# Substitutions in a nanobody against a RelE/ParE family toxin

The target is a type II toxin-antitoxin system RelE/ParE family toxin.

Target sequence: MSFKIKFSKNLEEILRRLKRKDYALFLRIQKKIIQISNSDEVSIQHFKNLRGDLSNYKRVHIGHFVLLFRVEGNTIIFEDFRHHDKAYQR

Starting nanobody and first baseline, numbered sequentially: QVQLQESGGGLVQAGGSLRLSCTTSGFTSNRYFISWFRQAPGEEREFVGAIYVYLGITDYADSVEGRFTISRDNAKNTFYLQMNSLKTEDTAVYYCARILNNAGRRSNPRGVDVWGQGTQVTVSS

Folding the sequences together gives this model.
């Protein structure tokens, strides 16, 4: 069984801007979103979690940035895309 | 009233190209997937590809990746399925479909909210 997916409003705004302003980066993020979305319950656990307060968020690196997502029941929620240096901000 | 209508099907030789259209009407939101499915005689409907309309994110079945492309017209009421390098195994009735973002998986026919009527594609050797 595959996951349902959702996007946070914040991430939607970021991706719409990137599609216009940096299409190459948008395509890299898209590829990673599709990869994550095709995960099963076993393979999705291989993605690394953030530490501390944000430990329920998973991350993947895309260049100097990270894509943050979490799993809630049978849904993957893509939450944010931010610079590596800011990955642990609340 | 939300409606989808496919067009552009027909007969084409293997190696050829064909572009299908999916014309939408009655849509008031852009937070949904438009998905293409196909069905050969005696088989289940098979996922071909999808676009999350709000973001323009696309995904394709492995069997068509690199050959098929989903796009949308400038007026935003028509989606296209560009099919290149067609093979005889691509012969099927092709359907476009709407799947609401939170209603199910983009590749699952059971999550479809609205189906088109279908258009026949026949690829001859």
């Amino acid at each position: 069984m595959s996951f349902k997916i959702k996007f946070s409003k914040n991430l939607e705004e970021i991706l719409r801007r990137l599609k216009r302003k940096d299409y190459a980066l948008f395509l890299r993020i898209q590829k990673k979103i599709i990869q994550i979305s095709n995960s099963d319950e076993v393979s999705i656990q291989h993605f690394k979690n953030l530490r501390g307060d944000l430990s329920n968020y998973k991350r993947v690196h895309i260049g100097h940035f990270v894509l943050l997502f979490r799993v809630e029941g049978n849904t993957i929620i893509f939450e944010d895309f931010r610079h590596h240096d800011k990955a642990y901000q609340r | 009233q939300v409606q989808l209508q496919e067009s552009g099907g027909g007969l084409v030789q293997a190696g050829g190209s064909l572009r299908l259209s999916c014309t939408t009407s009655g849509f008031t939101s852009n937070r949904y997937f438009i998905s293409w499915f196909r069905q050969a005689p005696g088989e289940e409907r098979e996922f071909v590809g999808a676009i999350y309309v709000y973001l323009g994110i696309t995904d394709y079945a492995d069997s068509v990746e690199g050959r098929f492309t989903i796009s949308r017209d400038n007026a935003k009421n028509t989606f296209y399925l560009q099919m290149n390098s067609l093979k005889t195994e691509d012969t099927a009735v092709y359907y476009c479909a709407r799947i609401l973002n939170n209603a199910g998986r983009r590749s699952n026919p059971r999550g479809v909210d609205v189906w088109g009527q279908g258009t026949q594609v026949t690829v001859s050797s």

Nothing here comes from a binding experiment; every structure and outcome is predicted.

## Variant 1: N102->D and G104->W

Problem: Is predicted binding stronger or weaker with N102->D and G104->W in the binder's CDR3?

Solution: Stronger, and this variant becomes the baseline. G104 has no stable contact, whereas W104 rests against target I5 and forms a backbone-to-backbone hydrogen bond with that strand residue. Binder R105 also gains contacts with target S2 and F3. Position 102 only grazes target K4 either way. The contacts point to tryptophan, but this pair cannot separate the two effects.

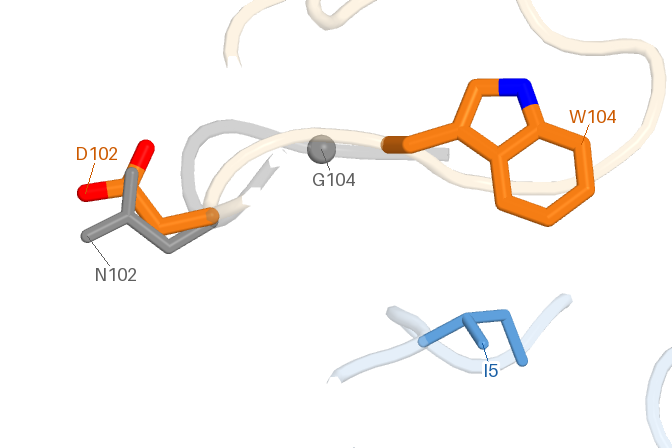
G104->W and N102->D near target I5, with the old binder overlaid on the new pose, old side chains gray, new ones orange and target residues blue. Only one of the repeated predictions is pictured each time, with dashes for its possible hydrogen bonds; a bond that most other predictions lack is treated as absent in the text.

## Variant 2: A103->R and S107->D

Problem: What do A103->R and S107->D in CDR3 do to predicted affinity?

Solution: They lower it, so the baseline stays. A103 brushes target K4, while neither new side chain finds a lasting partner. Binder R105 loses its hydrogen bond to the backbone of target S2, and binder R106 stops packing against target S37.

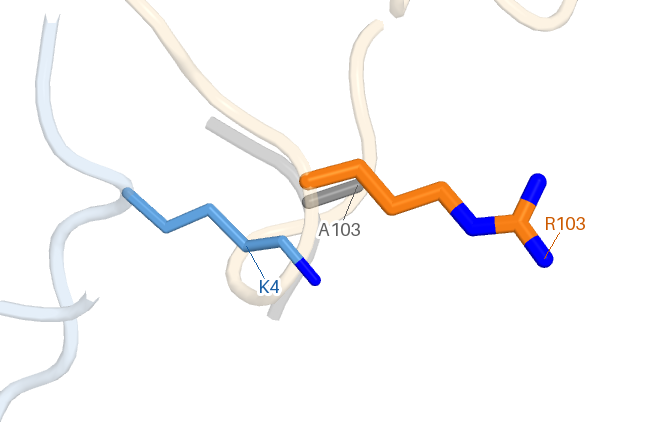
A103->R beside target K4.

## Variant 3: S107->D

Problem: Is S107->D alone likely to harm binding?

Solution: Yes, the predicted loss is large, and the substitution is dropped. Neither serine nor aspartate holds a target contact here, so the effect is probably indirect. Binder R105 lets go of target F3, and binder R106 loses packing against target I34 and S37, although binder W104 now reaches I34.

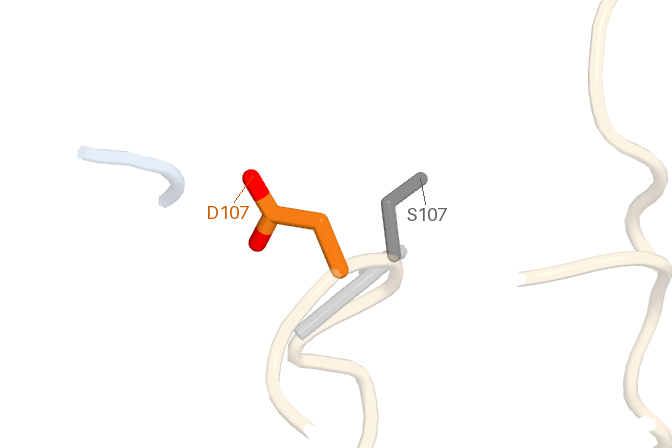
S107->D, with no target residue close enough to draw.

## Variant 4: R106->F

Problem: A colleague expects R106->F in CDR3 to bind more poorly than the baseline. Does the prediction agree?

Solution: Yes, by a wide margin, so R106 stays. Arginine lies against I34, S37 and N38 on a target helix and hydrogen-bonds to N38. Phenylalanine's ring cannot supply that bond, which may matter, but the variant has no reliable modelled placement to inspect.

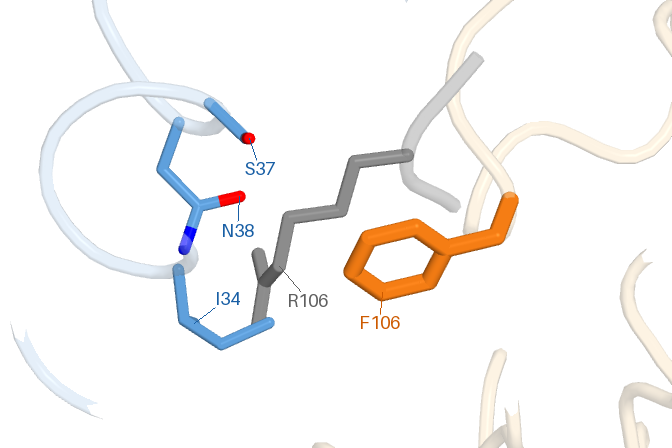
R106->F with target I34, S37 and N38.

## Variant 5: L55->I and G56->D

Problem: How does the variant with L55->I and G56->D in CDR2 stack up against the baseline?

Solution: Ahead in predicted binding, making it the new baseline. L55 touches target F7, E12, L15 and R16 and has a backbone hydrogen bond to K19; I55 keeps only E12 and R16. Where G56 merely skims the target, negatively charged D56 forms a salt bridge with target K19. Binder Y52 also gains packing against target E12. Either substitution could account for the gain.

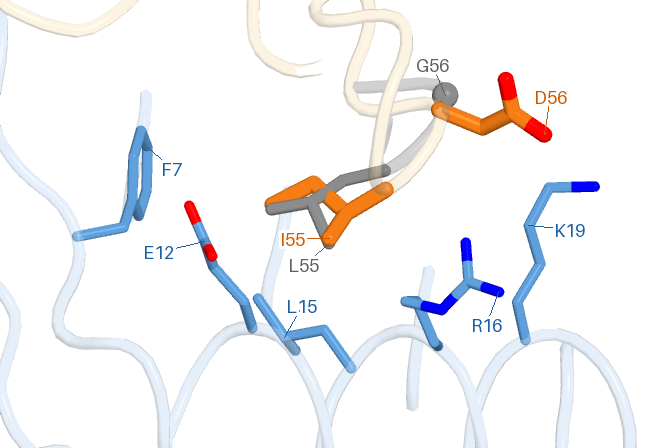
L55->I and G56->D with target F7, E12, L15, R16 and K19.

## Variant 6: I55->L and A103->R

Problem: How does combining I55->L with A103->R compare with the baseline?

Solution: It falls behind in predicted binding, and neither is kept. Leucine adds contact with target L15, but binder Y52 loses its packing against target E12. R103 gives up alanine's light touch on target K4 and finds no replacement.

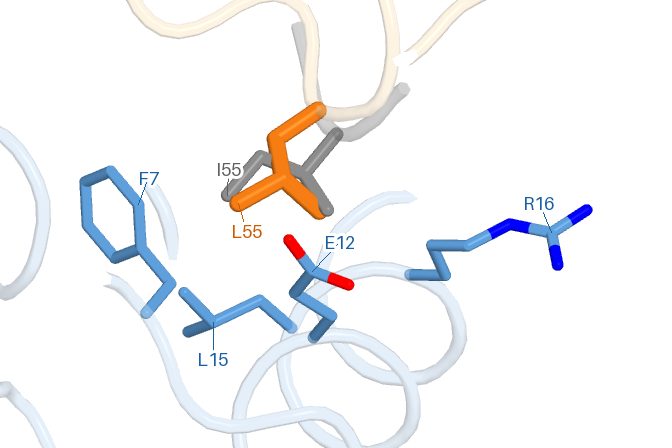
I55->L with target F7, E12, L15 and R16.

## Variant 7: I55->L and S107->D

Problem: Which word fits predicted binding with I55->L and S107->D: stronger or weaker?

Solution: Weaker, by a lot, and the baseline stands. L55 trades target R16 for F7 and L15, while D107 only grazes target S2. Packing suffers in both loops, as binder Y52, R105 and R106 lose it against target E12, F3 and I34, respectively.

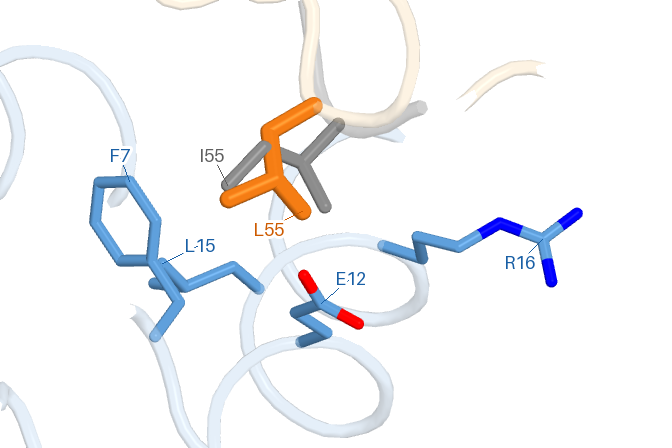
I55->L among target F7, E12, L15 and R16.

## Variant 8: W104->G and S107->D

Problem: What happens to predicted affinity with W104->G and S107->D?

Solution: It drops, so both are set aside. Glycine loses the packing and backbone hydrogen bond with target I5, and binder R106 loses packing against target I34 and S37. New contacts, including binder F33 against target I5 and a hydrogen bond from D107 to target S2, apparently do not compensate.

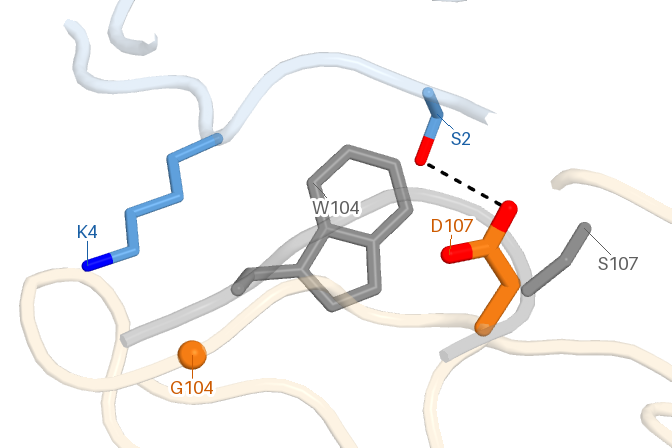
W104->G and S107->D near target S2 and K4, with the old binder overlaid on the new pose.

## Variant 9: S107->D

Problem: Is S107->D likely to be harmful now that the baseline carries I55 and D56?

Solution: Yes, predicted binding again falls sharply, and S107 stays. Position 107 has no lasting contact, yet binder R105 and R106 lose the same packing as in variant 3. The repetition suggests that aspartate disturbs how CDR3 presents these arginines, perhaps by attracting their positive charges.

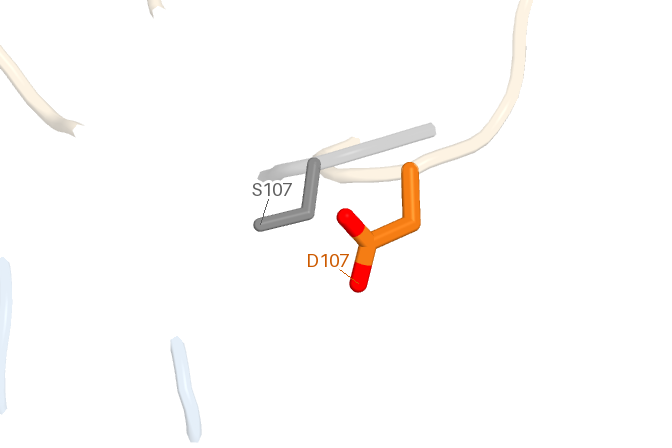
S107->D, with no target residue near enough to show.

## Variant 10: I55->L

Problem: A colleague thinks I55->L alone weakens binding. Is that the prediction?

Solution: It is, and I55 stays. Leucine adds target F7 and L15 to its contacts, but binder Y52 again loses packing against target E12. The two side chains are equal in size, and isoleucine's branch nearer the backbone may position the surrounding loop better. Touching more residues need not mean fitting better.

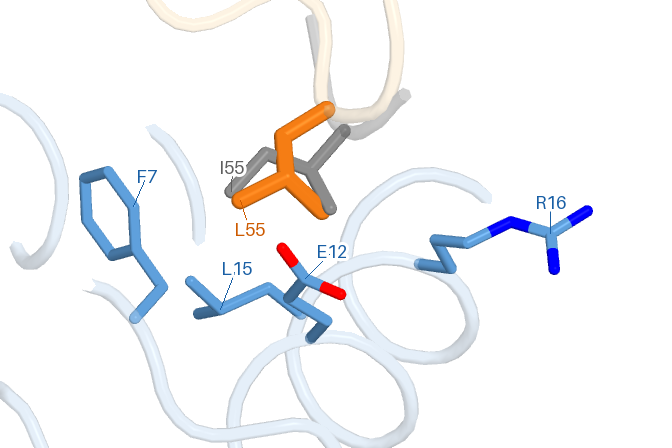
I55->L beside target F7, E12, L15 and R16.

## Variant 11: D56->G and W104->G

Problem: Could you say whether D56->G with W104->G is likely to hurt the interaction?

Solution: Probably not; predicted binding is about the same, and the baseline is unchanged. The salt bridge to target K19 and tryptophan's contacts with target I5 disappear, while binder F33 picks up I5 and binder I55 shifts from target R16 to F26. A level result can hide opposing effects, so it does not show that either position is unimportant.

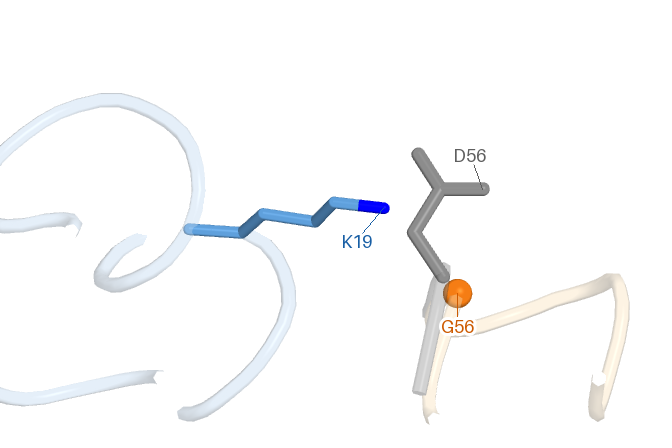
D56->G beside target K19.

## Variant 12: I55->L and W104->G

Problem: Where does the variant with I55->L and W104->G stand against the baseline?

Solution: Far behind in predicted binding, and it is dropped. It alters both I55, which meets target E12 and R16, and W104, which holds target I5. No dependable bound arrangement emerges, so new contacts cannot explain the loss.

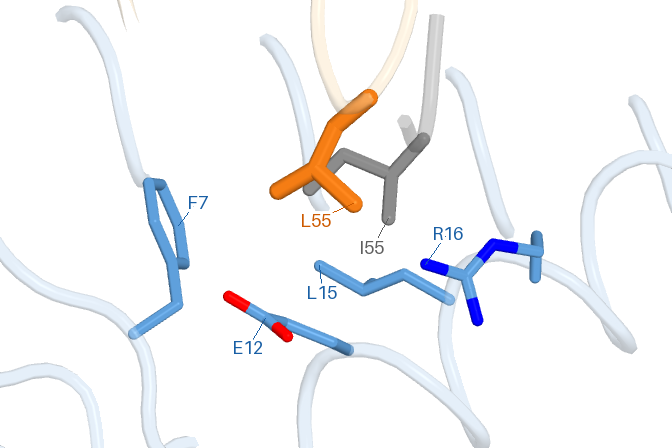
I55->L with target F7, E12, L15 and R16.

## Variant 13: R105->E

Problem: Does R105->E in CDR3 make predicted binding stronger or weaker?

Solution: Weaker, so R105 stays. Arginine lies against target F3 and K4, and its positive charge near K4 makes reversal look attractive. Glutamate keeps K4 and hydrogen-bonds to target S2, but loses F3, while binder R106 loses packing against target I34 and S37. That packing seems to outweigh relief of the charge repulsion.

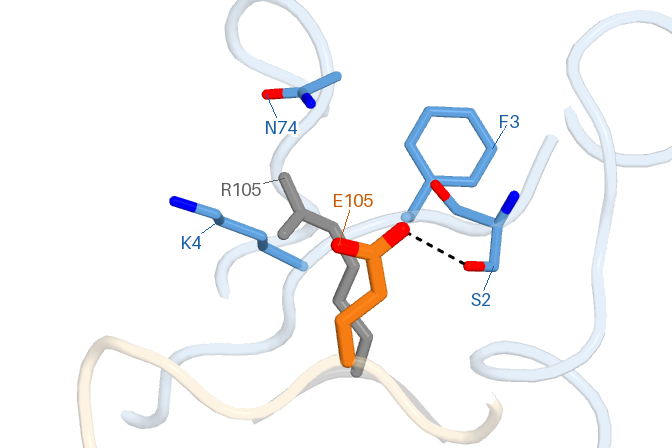
R105->E with target S2, F3, K4 and N74.

## Variant 14: D102->Y and R106->H

Problem: What do D102->Y and R106->H do to predicted affinity?

Solution: They lower it greatly, and neither is kept. Y102 gains packing against target K6, but the shorter H106 retains none of arginine's contacts with target I34, S37 and N38. Binder W104 also loses its hold on target I5. Together with variant 4, this suggests a need for arginine's reach and hydrogen bonding, though tyrosine may share the blame.

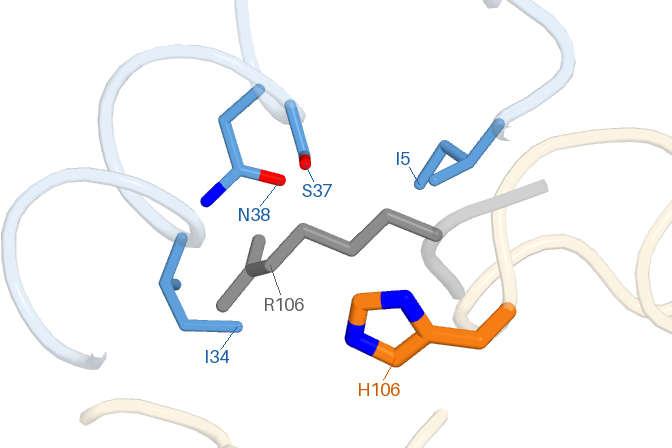
R106->H with target I5, I34, S37 and N38.

## Variant 15: I55->L and W104->R

Problem: Are I55->L and W104->R together likely to harm binding?

Solution: Yes, the predicted harm is large, and the baseline holds. R104 leaves hydrophobic target I5 for the more polar S2, N38, S39 and D40, as might suit a charged side chain. L55 trades target R16 for F7 and L15, and binder Y52 and Y54 lose their hydrogen bonds to target E12 and E13. The new polar contacts appear to be a poor exchange.

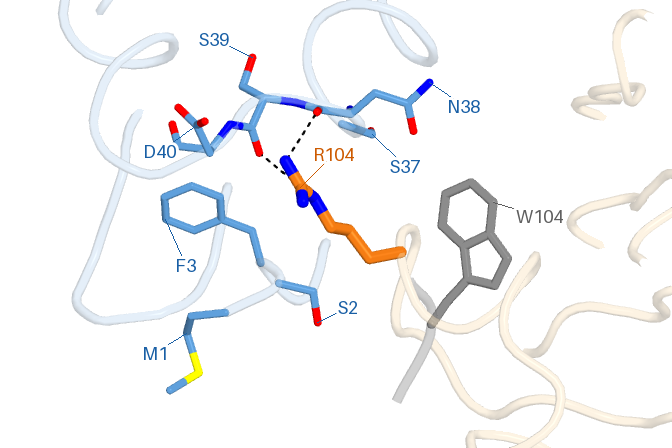
W104->R near target S2, N38, S39 and D40, with the old binder overlaid on the new pose.

## Variant 16: W104->G

Problem: A colleague expects W104->G alone to bind more poorly than the baseline. Would you agree?

Solution: Yes, predicted binding is far poorer, and W104 stays. Glycine only brushes target K4, with no packing or backbone bond to target I5. Binder Y52 and R106 lose packing too. Glycine could make the same backbone bond in principle, so the bulky ring probably helps hold the loop in place.

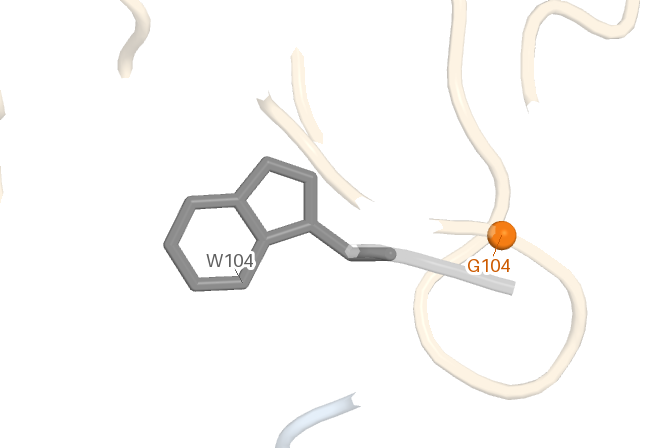
W104->G, with the old binder overlaid on the new pose and no target residue close enough to draw.

## Variant 17: D56->G

Problem: Could you say whether D56->G alone is likely to hurt the interaction?

Solution: It is predicted to help, and this variant becomes the baseline. The salt bridge to target K19 goes, leaving glycine just skimming K19, F26 and Q30. Binder I55 moves from target R16 to hydrophobic F26, suggesting that glycine lets its neighbor settle better. Only L55->I now remains from variant 5, so that earlier gain can be credited to isoleucine.

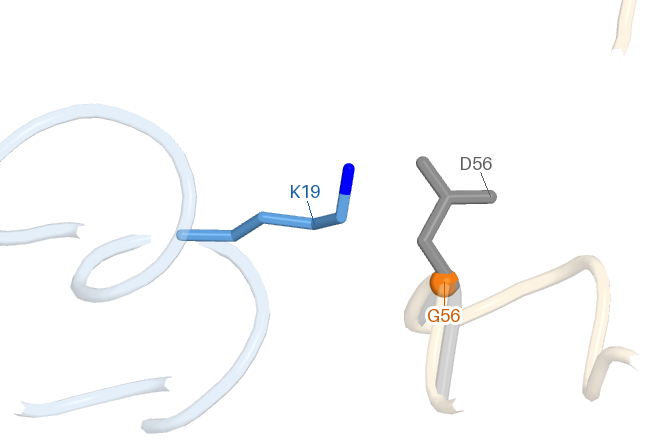
D56->G next to target K19.

## Variant 18: I57->V

Problem: How does I57->V in CDR2 stack up against the baseline?

Solution: Behind it in predicted binding, so I57 stays. Isoleucine reaches target F7, F26 and Q30, whereas valine keeps only F26. One carbon smaller, valine probably underfills this largely hydrophobic patch.

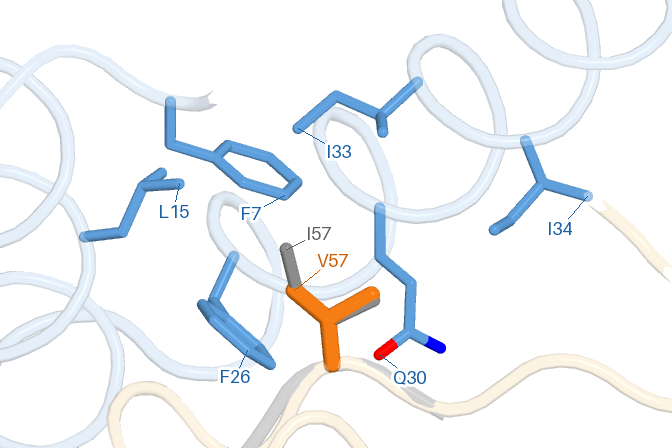
I57->V with target F7, L15, F26, Q30, I33 and I34.

## The final design and what the target wants

Variant 17 is the best overall. It carries L55->I, N102->D and G104->W, and is predicted to bind far better than the start.

Final sequence: QVQLQESGGGLVQAGGSLRLSCTTSGFTSNRYFISWFRQAPGEEREFVGAIYVYIGITDYADSVEGRFTISRDNAKNTFYLQMNSLKTEDTAVYYCARILNDAWRRSNPRGVDVWGQGTQVTVSS

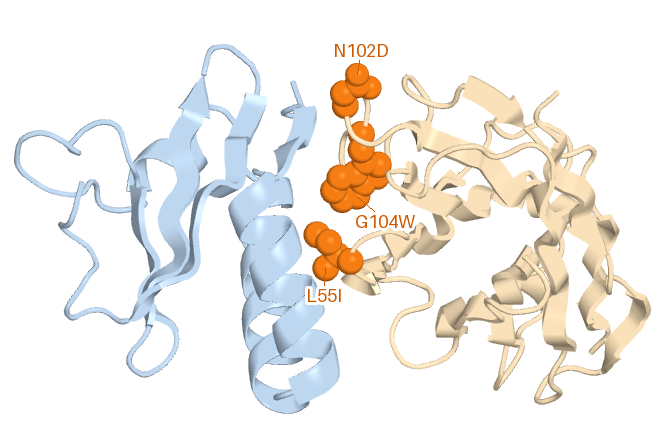
The final complex, with the target pale blue, the binder pale orange and side chains that differ from the start as orange spheres.

In CDR3, the predictions favor tryptophan at 104 against target I5, arginine at 105 against target F3 and K4, and arginine at 106 along target I34, S37 and N38. Serine is preferred to aspartate at 107. Substitutions at 102 and 103 never appear alone, so their own effects remain uncertain.

In CDR2, they favor isoleucines at 55 and 57 against the hydrophobic surface around target F7 and F26, with glycine between them. Other modelled contacts come from positions never varied: binder R31 forms a salt bridge with target E12, and binder Y52, Y54 and T58 hydrogen-bond to target E12, E13 and Q30, respectively.

The predictions disfavor leucine at 55, valine at 57, the tested replacements for W104 and R106, and acidic residues at 56, 105 and 107. These penalties do not simply add: W104->G and S107->D each cost more alone than together. Overall, the predictions favor preserving the packing of both loops over adding charge partners for the target's lysines.